# Nanobody design against a Belliella AraC-type DNA-binding protein

The target is an AraC-type DNA-binding protein from Belliella.

Target sequence: MLEENSNYKNFDLNLYTFAKMLGLSPRALSKIIHDSVKIGFRQFLNQFRIKKAIEFIQRHKDVYRVQKYAALVGYSSRVAFLNDFKNHLGQSPEIYLKLLSNIK

Starting nanobody, numbered sequentially along the chain: QVQLVESGGGLVQPGGSLRLSCAASGSTSNILLMGWYRQAPGEQRESVASMLEVGVAIYADSVKGRFTISRDNAKNTVALQMNSLKPEDTAVYYCHAVSAVGYSLTQYWGQGTQVTVSS

A model of the two together, with the target as the first chain:
Amino acid sequence: MLEENSNYKNFDLNLYTFAKMLGLSPRALSKIIHDSVKIGFRQFLNQFRIKKAIEFIQRHKDVYRVQKYAALVGYSSRVAFLNDFKNHLGQSPEIYLKLLSNIK
Amino acid sequence: QVQLVESGGGLVQPGGSLRLSCAASGSTSNILLMGWYRQAPGEQRESVASMLEVGVAIYADSVKGRFTISRDNAKNTVALQMNSLKPEDTAVYYCHAVSAVGYSLTQYWGQGTQVTVSS
């Protein structure tokens, strides 16, 4: 049955699949990323996704609600998105949207 | 959907140089990595050089010091400067991109460009 495999795929697939795509072991890829950007692979990938969410928000401003921006970059958990966004930008996505709307 | 178009292949003598170029089009906003693979006849396709969106380059040991990858994120292009070419570098070179959305990584491939190094 694939249910247990799907759970492990969700948690570990991005590192293992990405390493395979690069012809590296997962350990080697993790080390390259950590040595270069000083964070782990999961946090690196999440920061990439938050950076893309910020770009979508800047382009579309208040056209979408926060939950839509989260989904556009692949977050299924609103809590995870809010935490990662706040950790990256220092403020919640709701406040950030307000700031963009008021500046104009 | 990402489309990759390569250019710059050709015939060159040993010790010579070539520059490969690749442009990505389509849904390019989530491209985490761009790079190059190669495949010689009868061989498995192998990674040559890759560059993460943040500018980190990863090279195969066989090309370190001879090949240089560069990436222009604004133009969605990647280039491979190949110097000191050897007959062993003869292969079809494929542009490669990986997009990241959620917990999914998706690979995209170009059609390939032939590089031939022979005297």

All structures and binding effects described here are inferred by computation, not measured.

## I31→F

The nanobody mutation I31→F is predicted to leave the stability of the complex about unchanged. Either side chain at this CDR1 position only grazes target F48. Nearby, binder T28 gains a hydrogen bond to target R59, while binder L105 loses contact with target F18. The starting design remains the current lead.

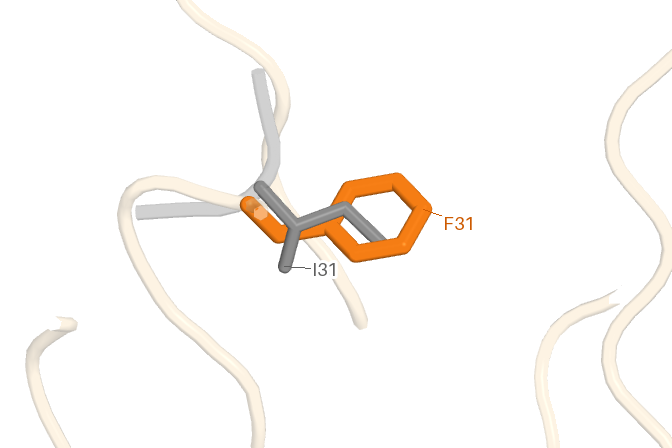
Close-up of I31→F, with the old side chain gray and the new one orange; target residues, blue in close-ups, are too distant to be drawn here. Throughout, dashed lines are the polar contacts of just the one model drawn; the discussion ignores those that don't recur across predictions.

## L32→G and L33→G

Together, L32→G and L33→G are predicted to destabilize the complex severely. In the current lead these CDR1 leucines cover a hydrophobic patch, L32 against target F18, F44 and F48, and L33 against target F18 and L22. The mutant cannot be placed reliably and is dropped. Glycine probably removes that packing and loosens the loop as well.

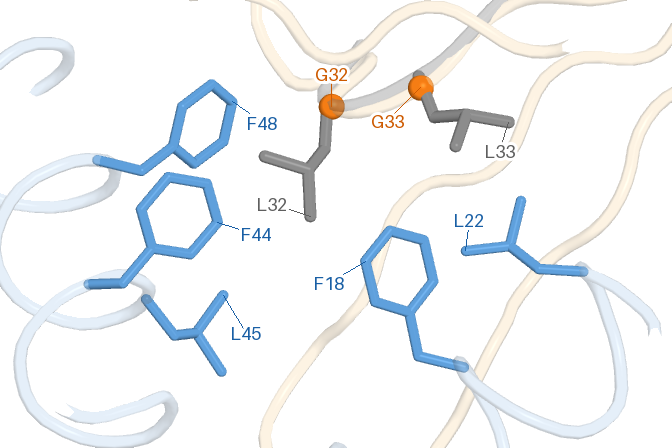
L32→G and L33→G laid onto the earlier pose, with target F18, L22, F44, L45 and F48.

## V56→T and Q107→H

The mutant carrying V56→T and Q107→H is predicted to destabilize the complex greatly. V56 in CDR2 originally rests against target S36, and Q107 in CDR3 against target M21. Threonine adds a hydroxyl and histidine replaces a flexible amide with a ring, but without a dependable model neither can be singled out. Neither is kept.

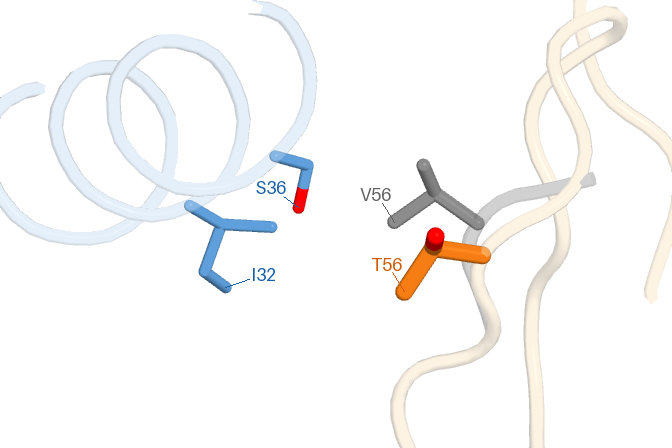
V56→T superimposed on the earlier pose, beside target I32 and S36.

## L33→F

On its own, L33→F is predicted to destabilize the complex. The leucine contacts target F18 and L22, whereas the mutant's binding geometry is uncertain. Phenylalanine is also hydrophobic, so its larger, flatter shape is a plausible cause. Leucine stays.

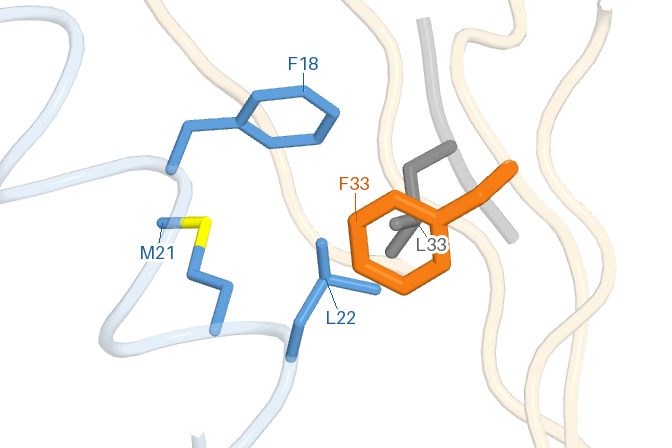
L33→F with target F18, M21 and L22.

## L33→I and G102→Q

A large destabilization is predicted for L33→I with G102→Q, and the pair is discarded. Isoleucine moves the branch point of the side chain facing target F18 and L22. G102 in CDR3 hydrogen-bonds through its backbone to target R49, perhaps in a conformation that glutamine adopts poorly. No trustworthy structure emerges to distinguish these explanations.

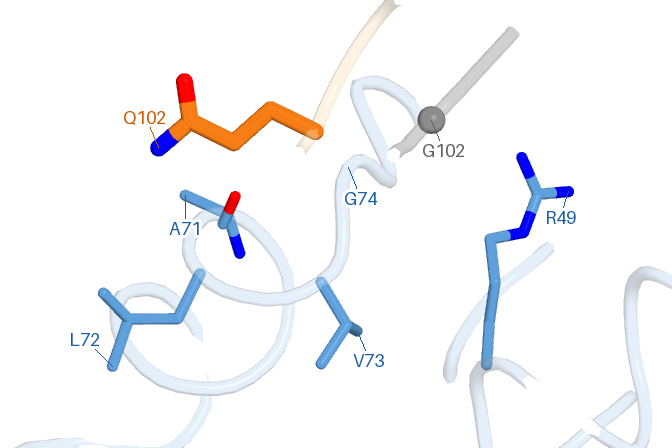
G102→Q laid onto the earlier pose, near target R49, A71, L72, V73 and G74.

## I58→H

I58→H in CDR2 is predicted to destabilize the complex strongly. The isoleucine lies against target L24 and I32, both aliphatic. The mutant has no well-defined placement, but a polar imidazole is likely a poor match for this greasy surface. The current lead is unchanged.

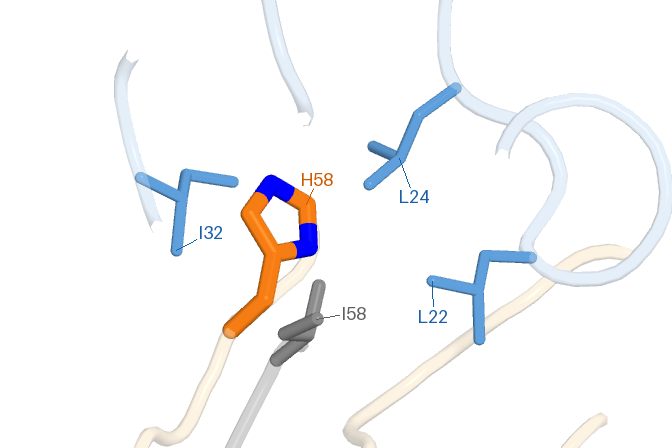
I58→H beside target L22, L24 and I32.

## L32→Y

The single mutation L32→Y is predicted to destabilize the complex sharply and is not kept. Leucine here meets target F18, F44 and F48, and the tyrosine mutant cannot be positioned with confidence. Burying a hydroxyl among those rings could be costly, although the added bulk may also matter.

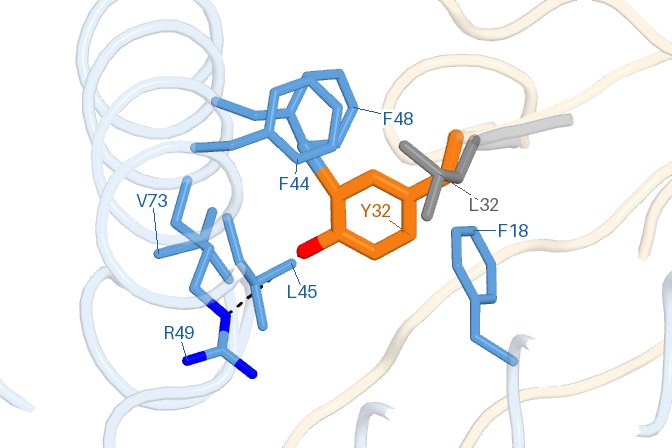
L32→Y among target F18, F44, L45, F48, R49 and V73.

## G102→Y and S104→Y

Introducing G102→Y and S104→Y into CDR3 is predicted to destabilize the complex. S104 has no consistent target contact, while G102 supplies the backbone bond to target R49. Losing the glycine is therefore a reasonable suspect, but the mutant's arrangement is unresolved and either tyrosine could be responsible. Both are dropped.

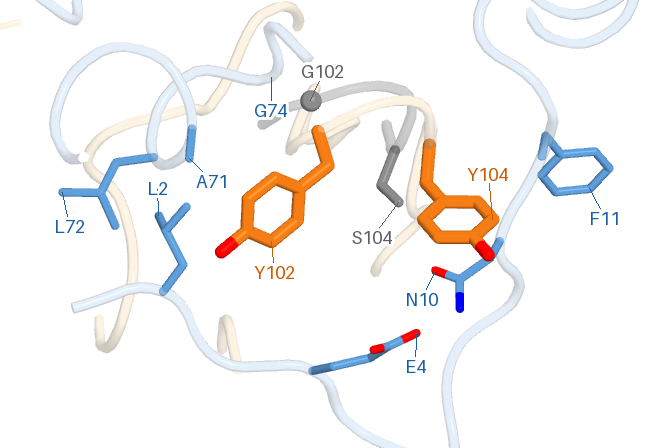
G102→Y and S104→Y with target L2, E4, N10, F11, A71, L72 and G74.

## N30→S and L52→F

The combination of N30→S and L52→F is predicted to stabilize the complex greatly, and it becomes the current lead. In CDR2, L52 reaches only target F18 and F44. F52 keeps those and extends to target L22, L29 and I33, suggesting that the ring fills a hydrophobic hollow that leucine leaves partly empty.

Position 30 in CDR1 makes only glancing contact before and after. The contacts thus point to F52, though the mutations are not tested separately. The gain comes despite binder L33 losing target L22 and binder L105 losing target M21.

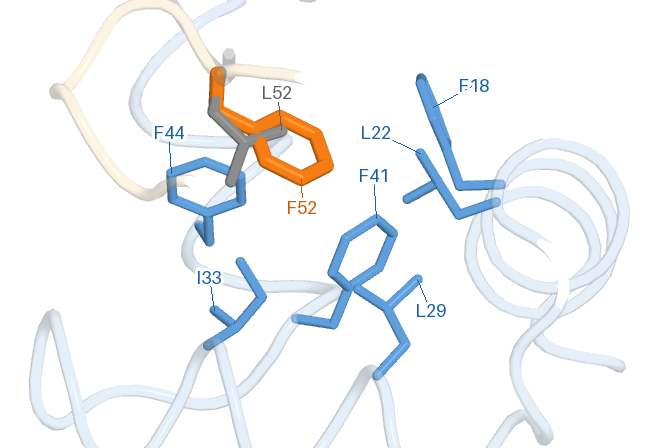
L52→F with target F18, L22, L29, I33, F41 and F44.

## L33→V and V56→L

Pairing L33→V with V56→L is predicted to destabilize the complex relative to the current lead. Locally both look acceptable: V33 touches target F18 and L22, and L56 settles against target I32 and S36, which valine only brushes in this lead. However, binder F52 loses target L29 and framework S47 loses target L22. The new contacts may come at the expense of neighboring ones, and the pair is set aside.

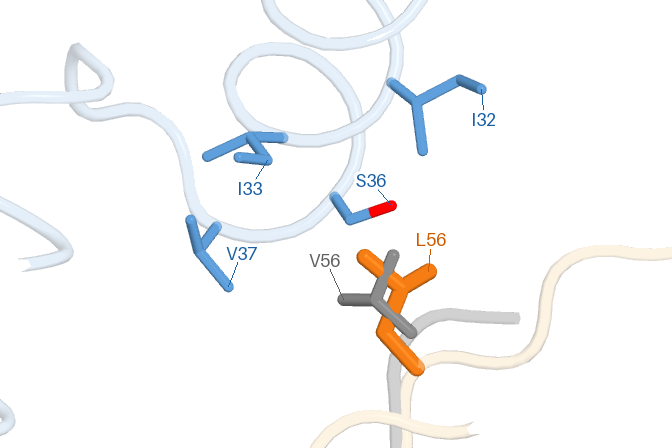
V56→L beside target I32, I33, S36 and V37.

## F52→W and Q107→R

F52→W with Q107→R is predicted to destabilize the complex severely and goes no further. Tryptophan may overfill the hollow that F52 occupies, and arginine brings a charge to the position beside target M21. Both explanations are tentative, since the mutant yields no reliable bound structure.

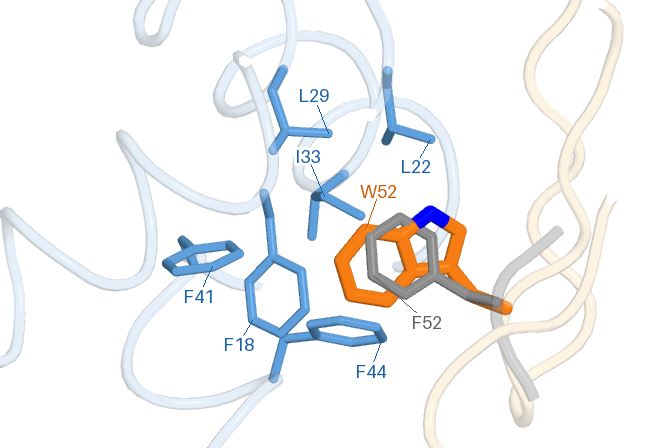
F52→W among target F18, L22, L29, I33, F41 and F44.

## L32→F and A100→G

The mutant with L32→F and A100→G is predicted to stabilize the complex and takes over as the current lead. F32 retains target F18, F44 and F48 and adds L45. Its acceptance suggests that the hydroxyl was tyrosine's problem, although that mutant had a different background.

In CDR3, position 100 trades alanine's contact with target F48 for a backbone hydrogen bond to target R49, and binder V101 now lies against target K52 and V73. Glycine may let the loop settle closer. Either mutation, or both, could supply the gain.

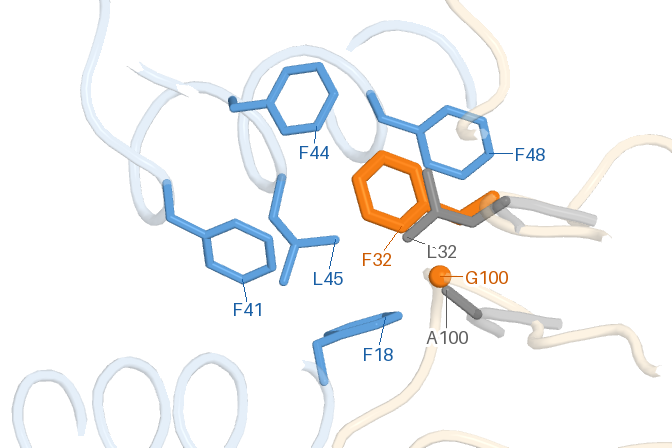
L32→F and A100→G with target F18, F41, F44, L45 and F48.

## V56→F

A strong destabilization of the complex is predicted for V56→F. Valine touches target S36, and the ring additionally reaches target I33, V37 and F44. Meanwhile binder F52 loses target F18, L22 and L29. The larger residue appears to push F52 out of place, so more contact at one position can mean a poorer interface overall. Valine is retained.

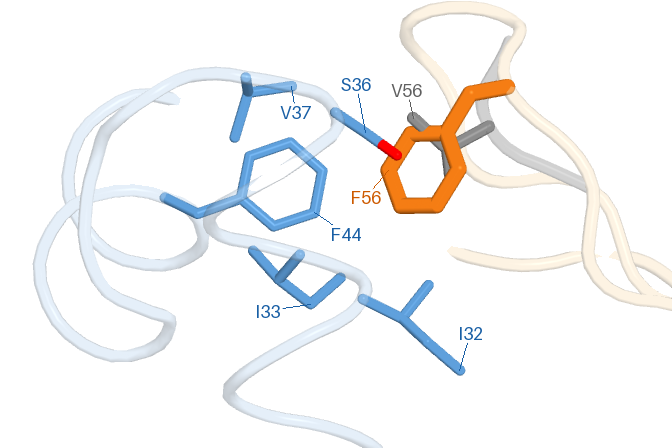
V56→F with target I32, I33, S36, V37 and F44.

## F32→W and V56→I

Together, F32→W and V56→I are predicted to destabilize the complex greatly. W32 still covers the aromatic patch, including target F41, and I56 adds target I33 and F44. Yet binder F52 loses target F41, and backbone hydrogen bonds disappear between binder G100 and target R49 and between binder G102 and target L72. Extra bulk at either site may shift how the loops sit. Neither mutation is carried forward.

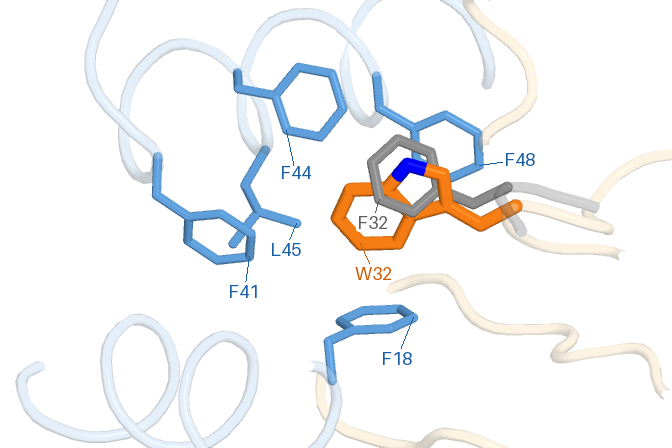
F32→W among target F18, F41, F44, L45 and F48.

## I31→F

Applied to the current lead, I31→F is predicted to stabilize the complex, and it is adopted. The side chain still only skims target F48. Around it, binder T28 gains a hydrogen bond to target R59, and binder S30 bonds to target K52 through both backbone and side chain. Binder S29 gives up its backbone bond to that lysine, and binder F52 loses target F18.

The effect is probably indirect, through the shape of CDR1. The same mutation is neutral in the starting design, which has asparagine at position 30, so the benefit may depend on S30, though other positions also differ.

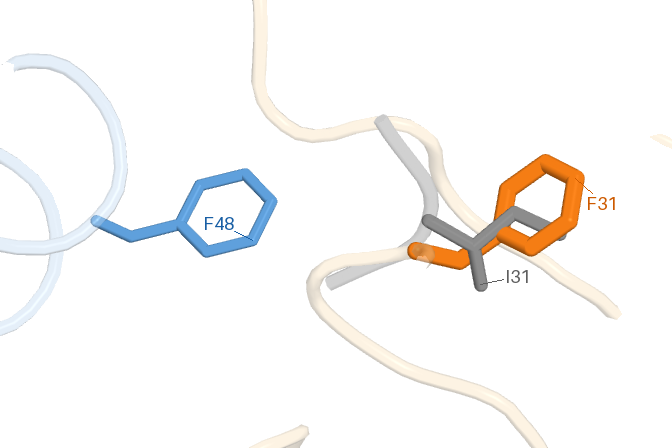
I31→F beside target F48.

## F32→L and Y103→R

The reversion F32→L, combined with Y103→R, is predicted to destabilize the complex. Leucine gives up target F41 and L45, both of which F32 reaches in the current lead. In CDR3, arginine keeps the tyrosine's contacts with target G74 and S76. The lost packing is the more visible explanation, but the new charge cannot be excluded. The current lead stands.

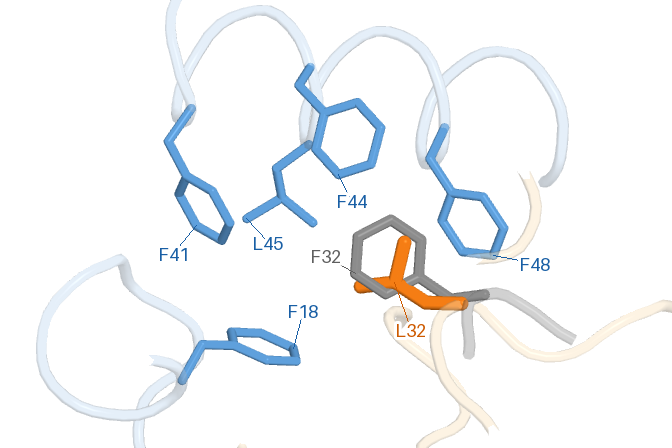
F32→L with target F18, F41, F44, L45 and F48.

## S29→E and F32→D

S29→E plus F32→D is predicted to destabilize the complex heavily and is rejected. Binder S29 hydrogen-bonds to target K52 and E55, whereas glutamate finds no lasting partner. D32 keeps only target F48 from the hydrophobic patch and forms a salt bridge with target K51, while binder E53 loses its own bridge to that lysine. Hydrogen bonds from binder T28 and S30 also go. An exchanged salt bridge seems to offer little in return for these losses.

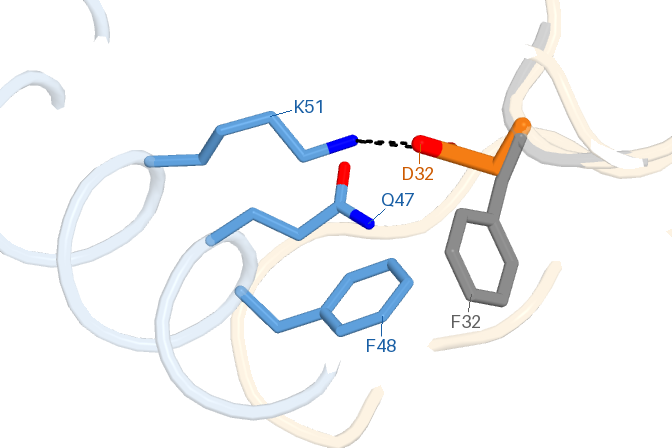
F32→D, with the old binder laid onto the new pose, near target Q47, F48 and K51.

## S29→L and S30→G

Making S29→L and S30→G is predicted to destabilize the complex. The new leucine lies against target K52 and F56 and makes a backbone bond to that lysine, but the side-chain hydrogen bonds of both serines are gone. G30 merely brushes target F48, and binder T28 loses target R59. This edge seems better served by small polar residues than by added hydrophobic contact, and the serines stay.

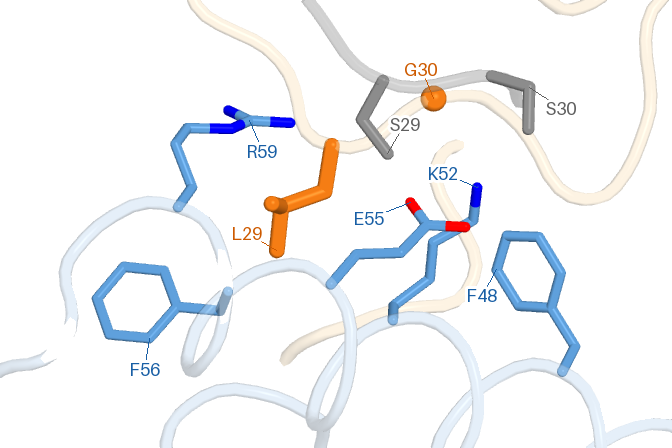
S29→L and S30→G with target F48, K52, E55, F56 and R59.

## The design with N30→S, I31→F, L32→F, L52→F and A100→G

The best design overall carries these five mutations, which together are predicted to stabilize the complex greatly relative to the start. Its interface is modelled with confidence.

Final sequence: QVQLVESGGGLVQPGGSLRLSCAASGSTSSFFLMGWYRQAPGEQRESVASMFEVGVAIYADSVKGRFTISRDNAKNTVALQMNSLKPEDTAVYYCHAVSGVGYSLTQYWGQGTQVTVSS

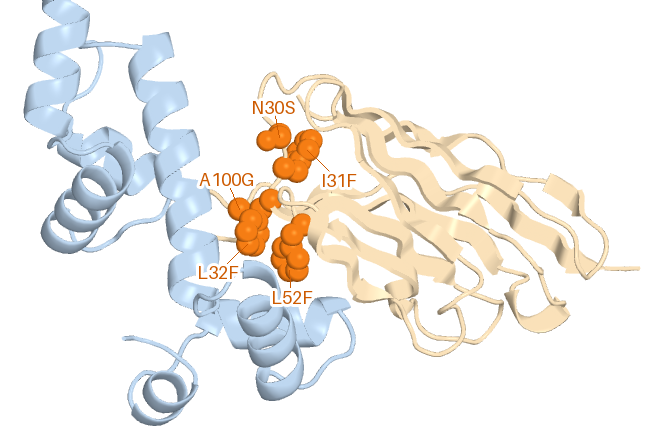
The whole final complex, with the target pale blue, the binder pale orange and the side chains that differ from the start as orange spheres.

## What the predictions favor

The predictions favor a hydrophobic center built on phenylalanines at binder positions 32 and 52. F32 covers target F18, F41, F44, L45 and F48, while F52 meets target L22, L29, I33, F41 and F44. Each arrives with a second mutation, so its individual value is inferred from contacts. Around them, the preferred binder residues are the moderate aliphatics L33, V56 and I58.

At the polar edge, small hydroxyl side chains at binder positions 28 to 30 bond to target R59, E55 and K52, apparently helped by binder F31, and binder E53 pairs with target K51. In CDR3, glycines at 100 and 102 are favored, with backbone bonds to target R49 and, from G102, to target L72 and V73. Binder Y37, V98 and Q107 gather around target M21.

Single mutants argue against tyrosine at binder position 32, phenylalanine at 33 or 56, and histidine at 58. Paired mutants caution, less specifically, against tryptophan at 32 or 52, glycine or aspartate at 32, and replacing S29, S30, G102 or Q107. Added bulk is best avoided where it disturbs the packing of F52 or the backbone bonds of CDR3, even when it makes new contacts of its own.